# Substitutions in a nanobody designed against a DUF7455 protein

The starting design was a 124-residue nanobody modelled against a DUF7455 domain-containing protein from Micrococcales. Every structure and binding outcome here came from computation, and none was measured.

Target sequence: MPTTDSKTSEVQSTERQLTLSDRCDACGAAAYVHATLSSTGLDLMFCGHHANRVEANLLPQSSRWVDDRHLLTDGPA

Starting nanobody: QVQLQESGGGLVQTGGSLRLSCKASGRTSSIKSTAWSRQAPGKQREFVASIRSNGRYRYYSGSVKGRFTVSRDNAKETVYLQMNDLKPEDSAVYYCAAYLGNRDDIYDPVNDYWGRGTQVTVSS

Computed backbone of the complex, before any changes:
């Protein structure tokens, strides 16, 4: 069940770039992580599930790791 | 498969401008993002700028933000890097790379495609 809908756009209103039009490069679902790899400069986008799978491998190799997964409506950590 | 070719590098004075091009050929419709990186002698390669293939989103490193602009010409399959207000510390070989993404696969950097690089030298 989704939580409250009173904060549906807070990610967009905070000037972050991850929106529903940003898509996971593996599966096409909405992206919640944007990483930039130190070695290549490429940006990659992942949904929550694929970000969970790749984080251990990719986070240590990333110069930027924009992570919006805490904004999933499953509740605050 | 995709082939990338950079052009537009050269020698320029401090404060000057250059525009780099990264022309893609082959299966270009599979490209998810294109990035510019640079490497100076004795330093690690670093991210400069990236753009999604749809052209909507652009990202920059802090060292170039406000001076460099990445853009895409959809009709020419070409990504550009406009470099303004160049400084000696911008001197490097500039590479473009393309990420094609694989559905349901974990990212593997051996699947990235790379250009050969173009030298930018900024004199003081």
């Amino acid at each position: 069940m989704p939580t409250t809908d009173s904060k549906t756009s807070e990610v967009q209103s905070t000037e972050r770039q991850l929106t529903l039009s940003d898509r996971c490069d593996a599966c096409g679902a909405a992206a919640y992580v944007h990483a930039t790899l130190s070695s290549t400069g490429l940006d990659l986008m992942f949904c929550g599930h694929h970000a969970n799978r790749v984080e251990a491998n990719l986070l240590p190799q990333s110069s930027r790791w924009v992570d919006d997964r805490h904004l999933l409506t499953d509740g605050p950590a | 498969q995709v082939q990338l070719q950079e052009s537009g590098g050269g020698l320029v004075q401090t404060g000057g401008s250059l525009r780099l091009s990264c022309k893609a050929s082959g299966r270009t419709s599979s490209i998810k993002s294109t990035a510019w990186s640079r490497q100076a002698p004795g330093k690690q390669r670093e991210f400069v700028a990236s753009i999604r293939s749809n052209g909507r989103y652009r990202y920059y490193s802090g060292s170039v933000k406000g001076r460099f602009t990445v853009s895409r010409d959809n009709a020419k399959e070409t990504v550009y890097l406009q470099m303004n207000d160049l400084k000696p510390e911008d001197s490097a070989v500039y590479y473009c790379a393309a990420y094609l993404g694989n559905r349901d696969d974990i990212y593997d950097p051996v699947n990235d495609y790379w250009g050969r690089g173009t030298q930018v030298t900024v004199s003081s």

Residues are numbered sequentially along each chain, without an antibody numbering scheme.

The nanobody sat against the target strand running from Gly41 to Phe46. Of its three binding loops, CDR1 hydrogen-bonded to target Asp43 through Ser33, while CDR2 formed salt bridges to target Asp25 and Asp43 through Arg52. CDR3 covered a hydrophobic patch that included target Leu37, Leu42, Leu44, Val54 and Leu58. Framework residues Phe47 and Trp114 lay against target Gly41 and Thr40, respectively.

Each trial was built on the best design so far, called the parent.

## Trial 1: Y107D+P109S+D112Y

In CDR3, Tyr107 lay against target Leu37, Leu44 and Leu58, Asp112 touched target Leu42, and Pro109 had no steady partner. Against the parent, the variant likely tied on predicted binding and was not kept.

Asp107 traded the leucine contacts for a backbone hydrogen bond to target Asn57, and Ser109 stayed free. Binder Ser33 and Arg52 each lost a bond to target Asp43. New packing, by Tyr112 on target Thr40 and Leu42 and binder Val110 on target Leu44, may have compensated.

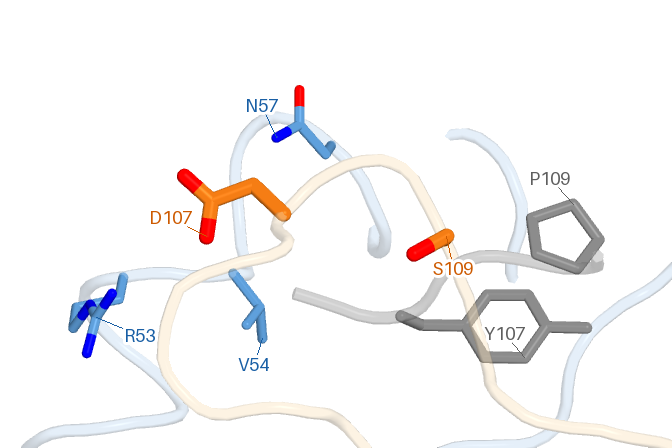
Y107D and P109S near target Arg53, Val54 and Asn57, with the old binder laid onto the new pose (old side chains gray, new ones orange, target residues blue). Each close-up shows one of several predicted models, with close polar atoms joined by dashes; the text goes by what most predictions agree on, which may be fewer bonds.

## Trial 2: N102W+R103Y

CDR3 residues Asn102 and Arg103 both grazed target Ala26, and Asn102 also brushed Asp25. When the two aromatics were introduced, predicted binding was essentially unchanged, and the parent stayed.

Trp102 rested on target Ala26, Tyr103 found no lasting partner, and binder Ala97 left target Leu42. Large rings apparently had little to gain at this edge.

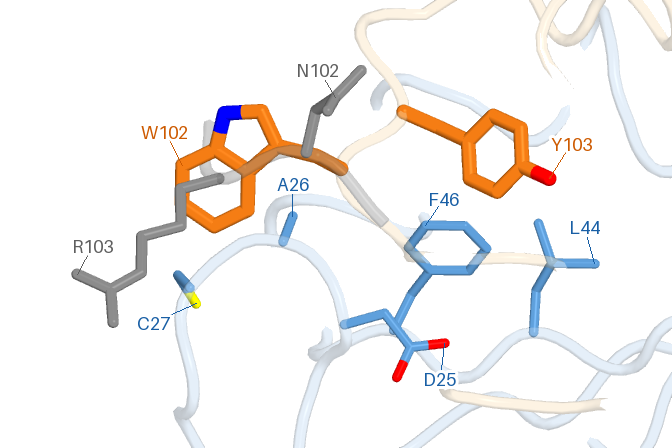
N102W and R103Y beside target Asp25, Ala26 and Phe46.

## Trial 3: T34I+R52K+Y99H

Thr34 in CDR1 skimmed target Leu42, Arg52 bridged the two target aspartates, and Tyr99 in CDR3 covered target Asp25, Leu42 and Leu44. All told, the variant was predicted to bind more weakly and was dropped.

It could not be placed reliably on the target. Lysine may span two carboxylates less well than arginine's broad guanidinium group, and histidine offers leucines less hydrophobic surface than tyrosine.

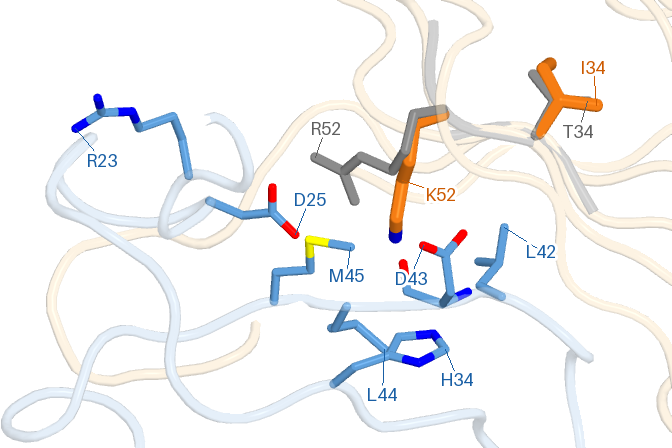
R52K and T34I laid onto the parent's pose, near target Asp25, Leu42 and Asp43.

## Trial 4: Y59D+D104G+Y107F

Tyr59 in CDR2 leaned on target His34, Asp104 in CDR3 had no steady partner, and Tyr107 covered the target leucines. With these substitutions, the binder's predicted hold stayed about the same, so the parent remained.

Asp59 formed a salt bridge with target Arg64, Phe107 shifted to target Val54, and Gly104 stayed free. Binder Ser33 and Arg52 again lost bonds to target Asp43, perhaps cancelling the new bridge.

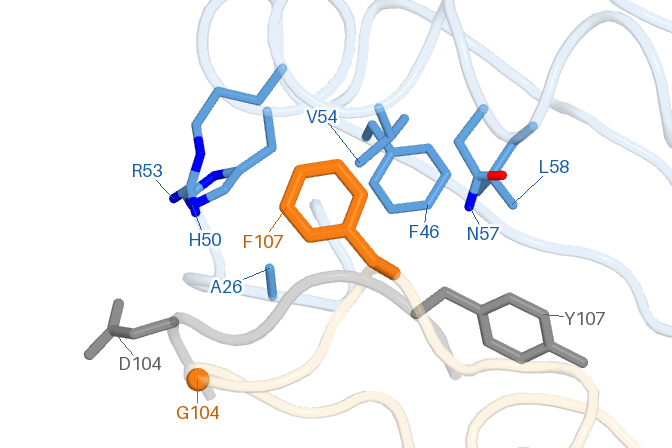
Y107F and D104G near target Val54, Asn57 and Leu58.

## Trial 5: S33T+A98W

Ser33 hydrogen-bonded to both the backbone and side chain of target Asp43, while Ala98 in CDR3 only brushed target Leu42. Against the parent, the pair likely lost on predicted binding and was discarded.

No dependable pose emerged. Threonine keeps the hydroxyl but adds a methyl, and tryptophan far outgrows alanine, so either might have crowded the target strand.

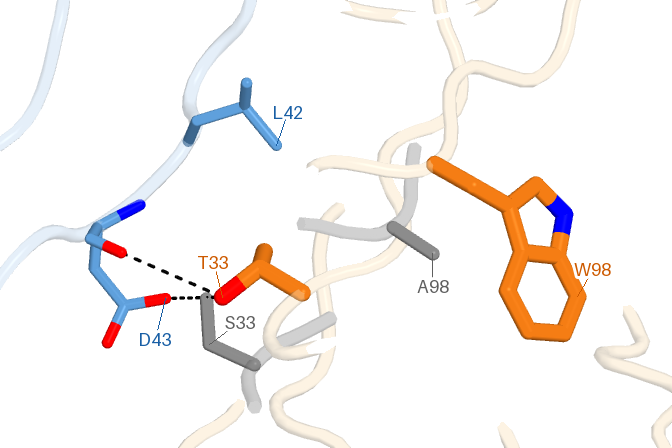
S33T and A98W beside target Leu42 and Asp43.

## Trial 6: K32R+R56K

Lys32 in CDR1 lightly touched target Asp25, and Arg56 in CDR2 just reached target Ser21. When these were exchanged, predicted binding improved, and the variant became the parent.

Arg32 settled against target Asp25, while Lys56 hydrogen-bonded to target Thr19 and Ser21 and formed a salt bridge with Asp22. Binder Tyr99 also gained a hydrogen bond to target Asp25, though a few packing contacts elsewhere disappeared. Both substitutions preserved charge, so the gain probably came from a better fit to this acidic loop.

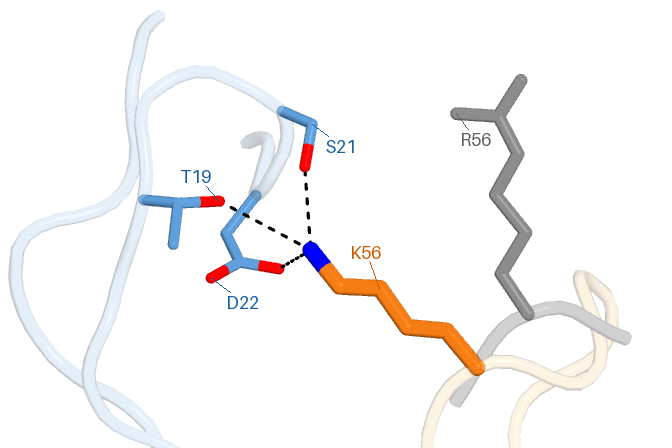
R56K with target Thr19, Ser21 and Asp22.

## Trial 7: R52H+Y59F+V110L

Arg52 bridged target Asp25 and Asp43, Tyr59 hydrogen-bonded to target His34 and touched Asp43, and Val110 in CDR3 had no steady partner. All told, the variant bound more weakly in the prediction and was set aside.

His52 kept a hydrogen bond to target Asp25 but neither salt bridge, a plausible cost of a shorter, mostly neutral side chain. Phe59 lay against target His34, Asp43 and Arg64, while Leu110 remained free.

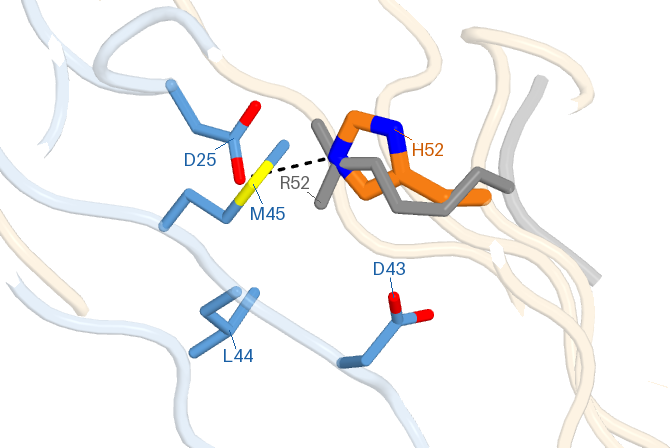
R52H near target Asp25, Asp43 and Met45.

## Trial 8: S33R+S50T+Y57S

Ser33 bonded to the backbone of target Asp43, and Ser50 in CDR2 to that of Gly41. Tyr57, also in CDR2, hydrogen-bonded to target Asp22 and covered His34 and Met45. With all three replaced, the predicted hold loosened greatly, and the parent stayed.

The binder's placement was uncertain. Enlarging two serines beside the strand may have caused crowding, while Ser57 lacked the ring's reach.

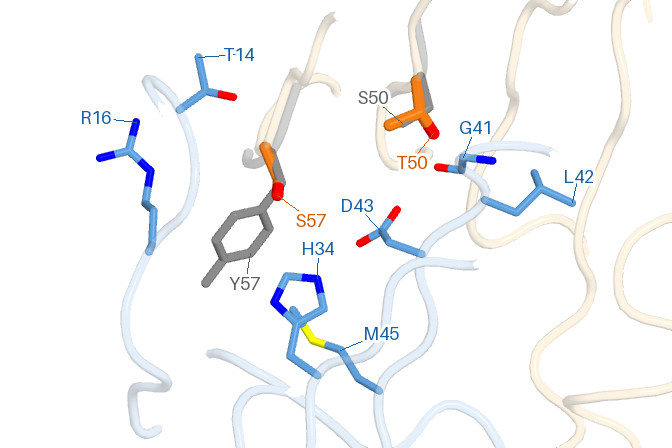
Y57S and S50T laid onto the parent's pose, near target His34, Gly41 and Met45.

## Trial 9: S33A+R52F+R58Y

Ser33 and Arg52 both bonded to target Asp43, whereas Arg58 in CDR2 had no lasting contact. Against the parent, the variant likely lost by a wide margin on predicted binding and was dropped.

There was no trustworthy pose. Alanine and phenylalanine side chains cannot donate hydrogen bonds, which may have left the target aspartates short of partners.

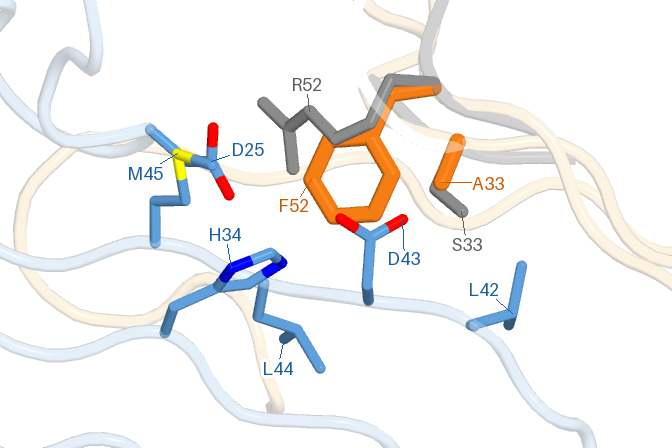
R52F and S33A laid onto the parent's pose, near target Asp25 and Asp43.

## Trial 10: Y59F+G101A+D105Y

Tyr59 hydrogen-bonded to target His34. In CDR3, Gly101 grazed target Asp25, and Asp105 brushed Arg53 and Val54 on the target helix. When these substitutions were introduced, predicted binding improved greatly, making this the new parent.

Tyr105 packed against target His50, Arg53 and Val54, and Ala101 still only grazed Asp25. Phe59 made the same contacts as in trial 7. The added aromatic surface at 105 was a plausible source of the gain, although no variant isolated it.

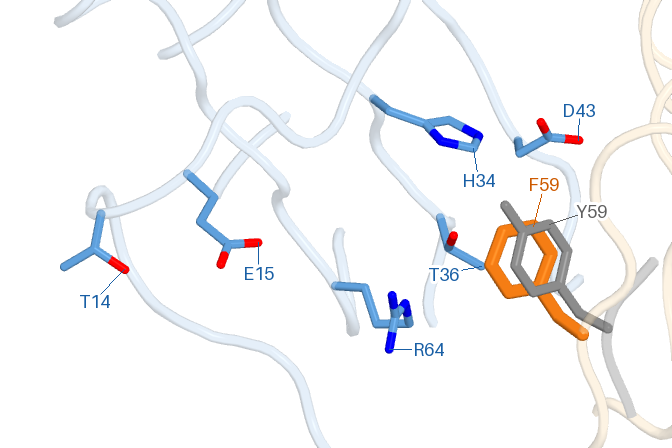
Y59F with target His34, Asp43 and Arg64.

## Trial 11: S33T+F59I+Y105P

Ser33 bonded to target Asp43, Phe59 covered target His34, Asp43 and Arg64, and Tyr105 lay along the target helix. All told, the variant was expected to bind far more weakly and was not kept.

No reliable pose was found. Two aromatic rings were gone, proline may have distorted CDR3, and threonine again may have crowded the strand.

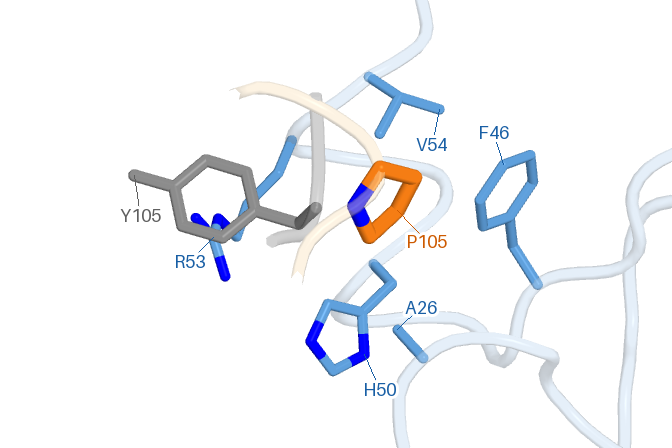
Y105P near target His50, Arg53 and Val54.

## Trial 12: N102S+V110L

Asn102 skimmed target Asp25 and Ala26, and Val110 had no steady partner. With both substituted, the predicted hold loosened, so the parent stood.

Ser102 still skimmed target Ala26, and Leu110 made no lasting contact. These small differences did not explain the loss.

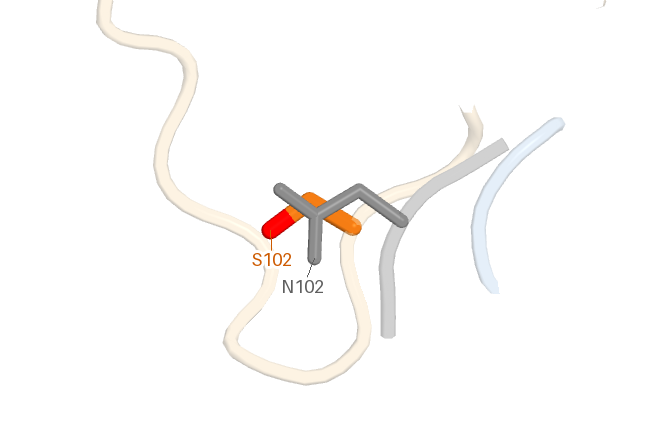
N102S, with no target residue close enough to be drawn.

## Trial 13: R32Y+R52Q+Y105F

Arg32 rested on target Asp25, Arg52 bridged Asp25 and Asp43, and Tyr105 touched target His50, Arg53 and Val54. Against the parent, the variant likely lost heavily on predicted binding and was discarded.

It had no convincing pose. Removing two positive charges beside the target aspartates seemed a likelier cause than losing the hydroxyl at 105.

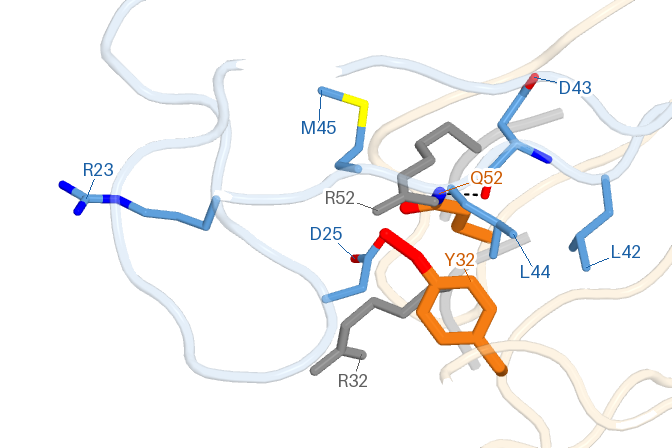
R52Q and R32Y near target Asp25 and Asp43.

## Trial 14: R52H+N102S

Arg52 held its two salt bridges, and Asn102 lightly touched target Asp25 and Ala26. When this pair was introduced, predicted binding weakened sharply, and the parent remained.

His52 again hydrogen-bonded to target Asp25 without either bridge, and binder Tyr99 stopped packing there. Ser102 only brushed target Ala26. Trial 12 shared N102S and lost less, which pointed toward R52H as the larger cost.

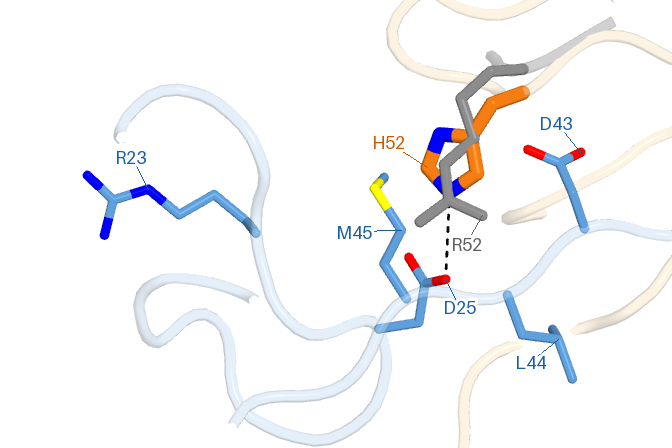
R52H beside target Asp25, Asp43 and Met45.

## Trial 15: K56Q+Y57H+I106R

Lys56 bonded to target Thr19, Ser21 and Asp22, and Tyr57 engaged target Asp22, His34 and Met45. Ile106 in CDR3 grazed target Asn57. All told, the variant's predicted binding was far weaker, and it was dropped.

Gln56 merely brushed target Ser21, and Arg106 had no steady partner. His57 kept most of tyrosine's contacts, so the lost lysine bonds were a likelier cause. Binder Ser33 and Arg52 also lost bonds to target Asp43.

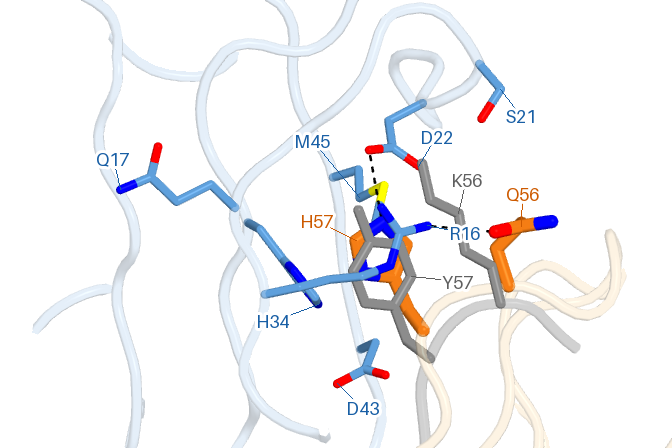
Y57H and K56Q near target Ser21, Asp22, His34 and Met45.

## Trial 16: Y57S+I106K

Tyr57 spanned target Asp22, His34 and Met45, while Ile106 just reached target Asn57. With both replaced, the binder's hold was predicted to loosen greatly, and the parent stayed.

The pose was unreliable. Serine was probably too short to replace the ring, though a positive charge at 106, also present in trial 15, may have been unwelcome near target Arg53.

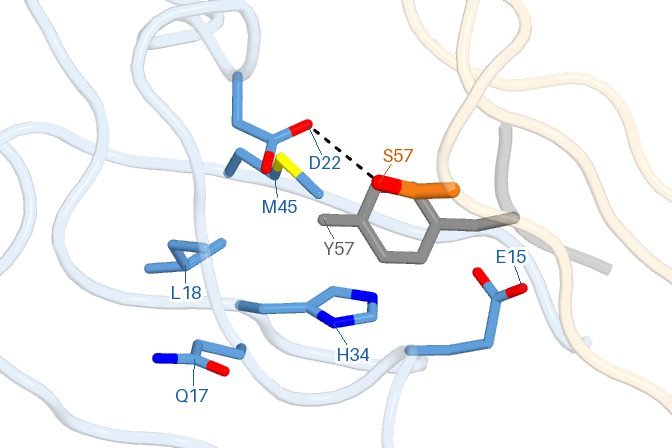
Y57S near target Asp22, His34 and Met45.

## Trial 17: N102S+R103S+D112I

Asn102 and Arg103 grazed target Ala26, and Asp112 made only slight contact with target Leu42. Against the parent, the variant likely won on predicted binding and was carried forward.

Neither serine held a steady contact, but Ile112 packed against target Leu42, plausibly a better match than a carboxylate. Binder Tyr105 moved from target His50 and Arg53 toward Ala26 and Phe46. Binder Pro109 reached target Leu58, while Tyr107 left Leu37. Since N102S also appeared in two weaker variants, the other substitutions more likely drove the gain.

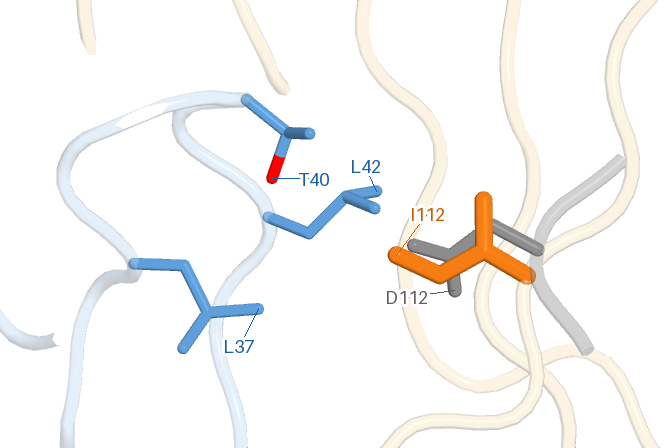
D112I with target Leu37, Thr40 and Leu42.

## Trial 18: S33I+K56Q+Y105W

Ser33 bonded to target Asp43, Lys56 to target Thr19, Ser21 and Asp22, and Tyr105 lay against target Ala26, Phe46 and Val54. When these were substituted, predicted binding weakened greatly, so the parent was retained.

The variant could not be positioned with confidence. Ile33 had no hydroxyl, Gln56 had no charge, and Trp105 may have been too bulky.

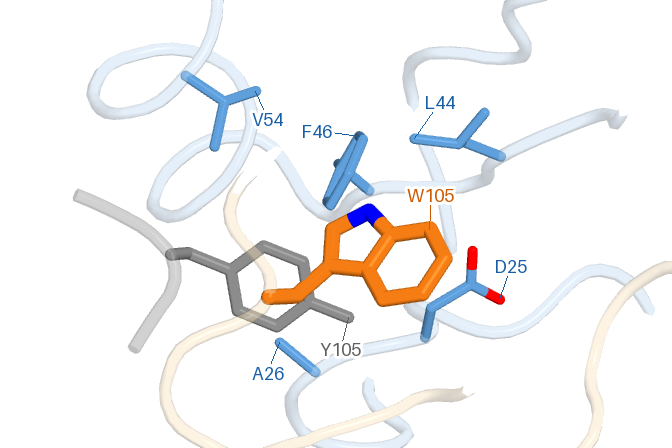
Y105W laid onto the parent's pose, near target Ala26, Phe46 and Val54.

## The final design

The best design came from trial 17 and carried K32R+R56K+Y59F+G101A+N102S+R103S+D105Y+D112I. It was predicted to bind far better than the start, with a confidently modelled interface.

Final nanobody: QVQLQESGGGLVQTGGSLRLSCKASGRTSSIRSTAWSRQAPGKQREFVASIRSNGKYRFYSGSVKGRFTVSRDNAKETVYLQMNDLKPEDSAVYYCAAYLASSDYIYDPVNIYWGRGTQVTVSS

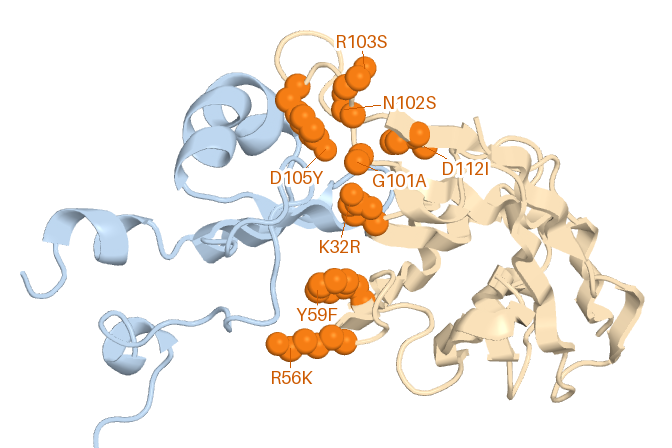
The final complex, with the target pale blue, the binder pale orange and side chains that differ from the start as orange spheres.

## What this target wants from a binder

The predictions favored well-fitted partners for three target aspartates. Binder Arg52 bridged Asp25 and Asp43, Ser33 supplied a small hydroxyl to Asp43, Lys56 and Tyr57 engaged Asp22, and Arg32 and Tyr99 supported Asp25. Every variant that replaced Ser33, Arg52, Lys56 or Tyr57 had weaker predicted binding, although each carried other substitutions too.

Around this polar core, the predictions favored aromatic and hydrophobic side chains: binder Phe59 against target His34 and Arg64, Tyr99 over Leu42 and Leu44, Tyr105 against Phe46 and Val54, and Ile112 on Leu42. Binder positions 102, 103 and 107 appeared more tolerant.

The changes to avoid, on this computed evidence, were enlarging position 33 or removing its hydroxyl, replacing Arg52 even with lysine, neutralizing position 56 and losing the ring at 57. A positive charge at 106 and leucine at 110 were also suspect, though neither was tested alone.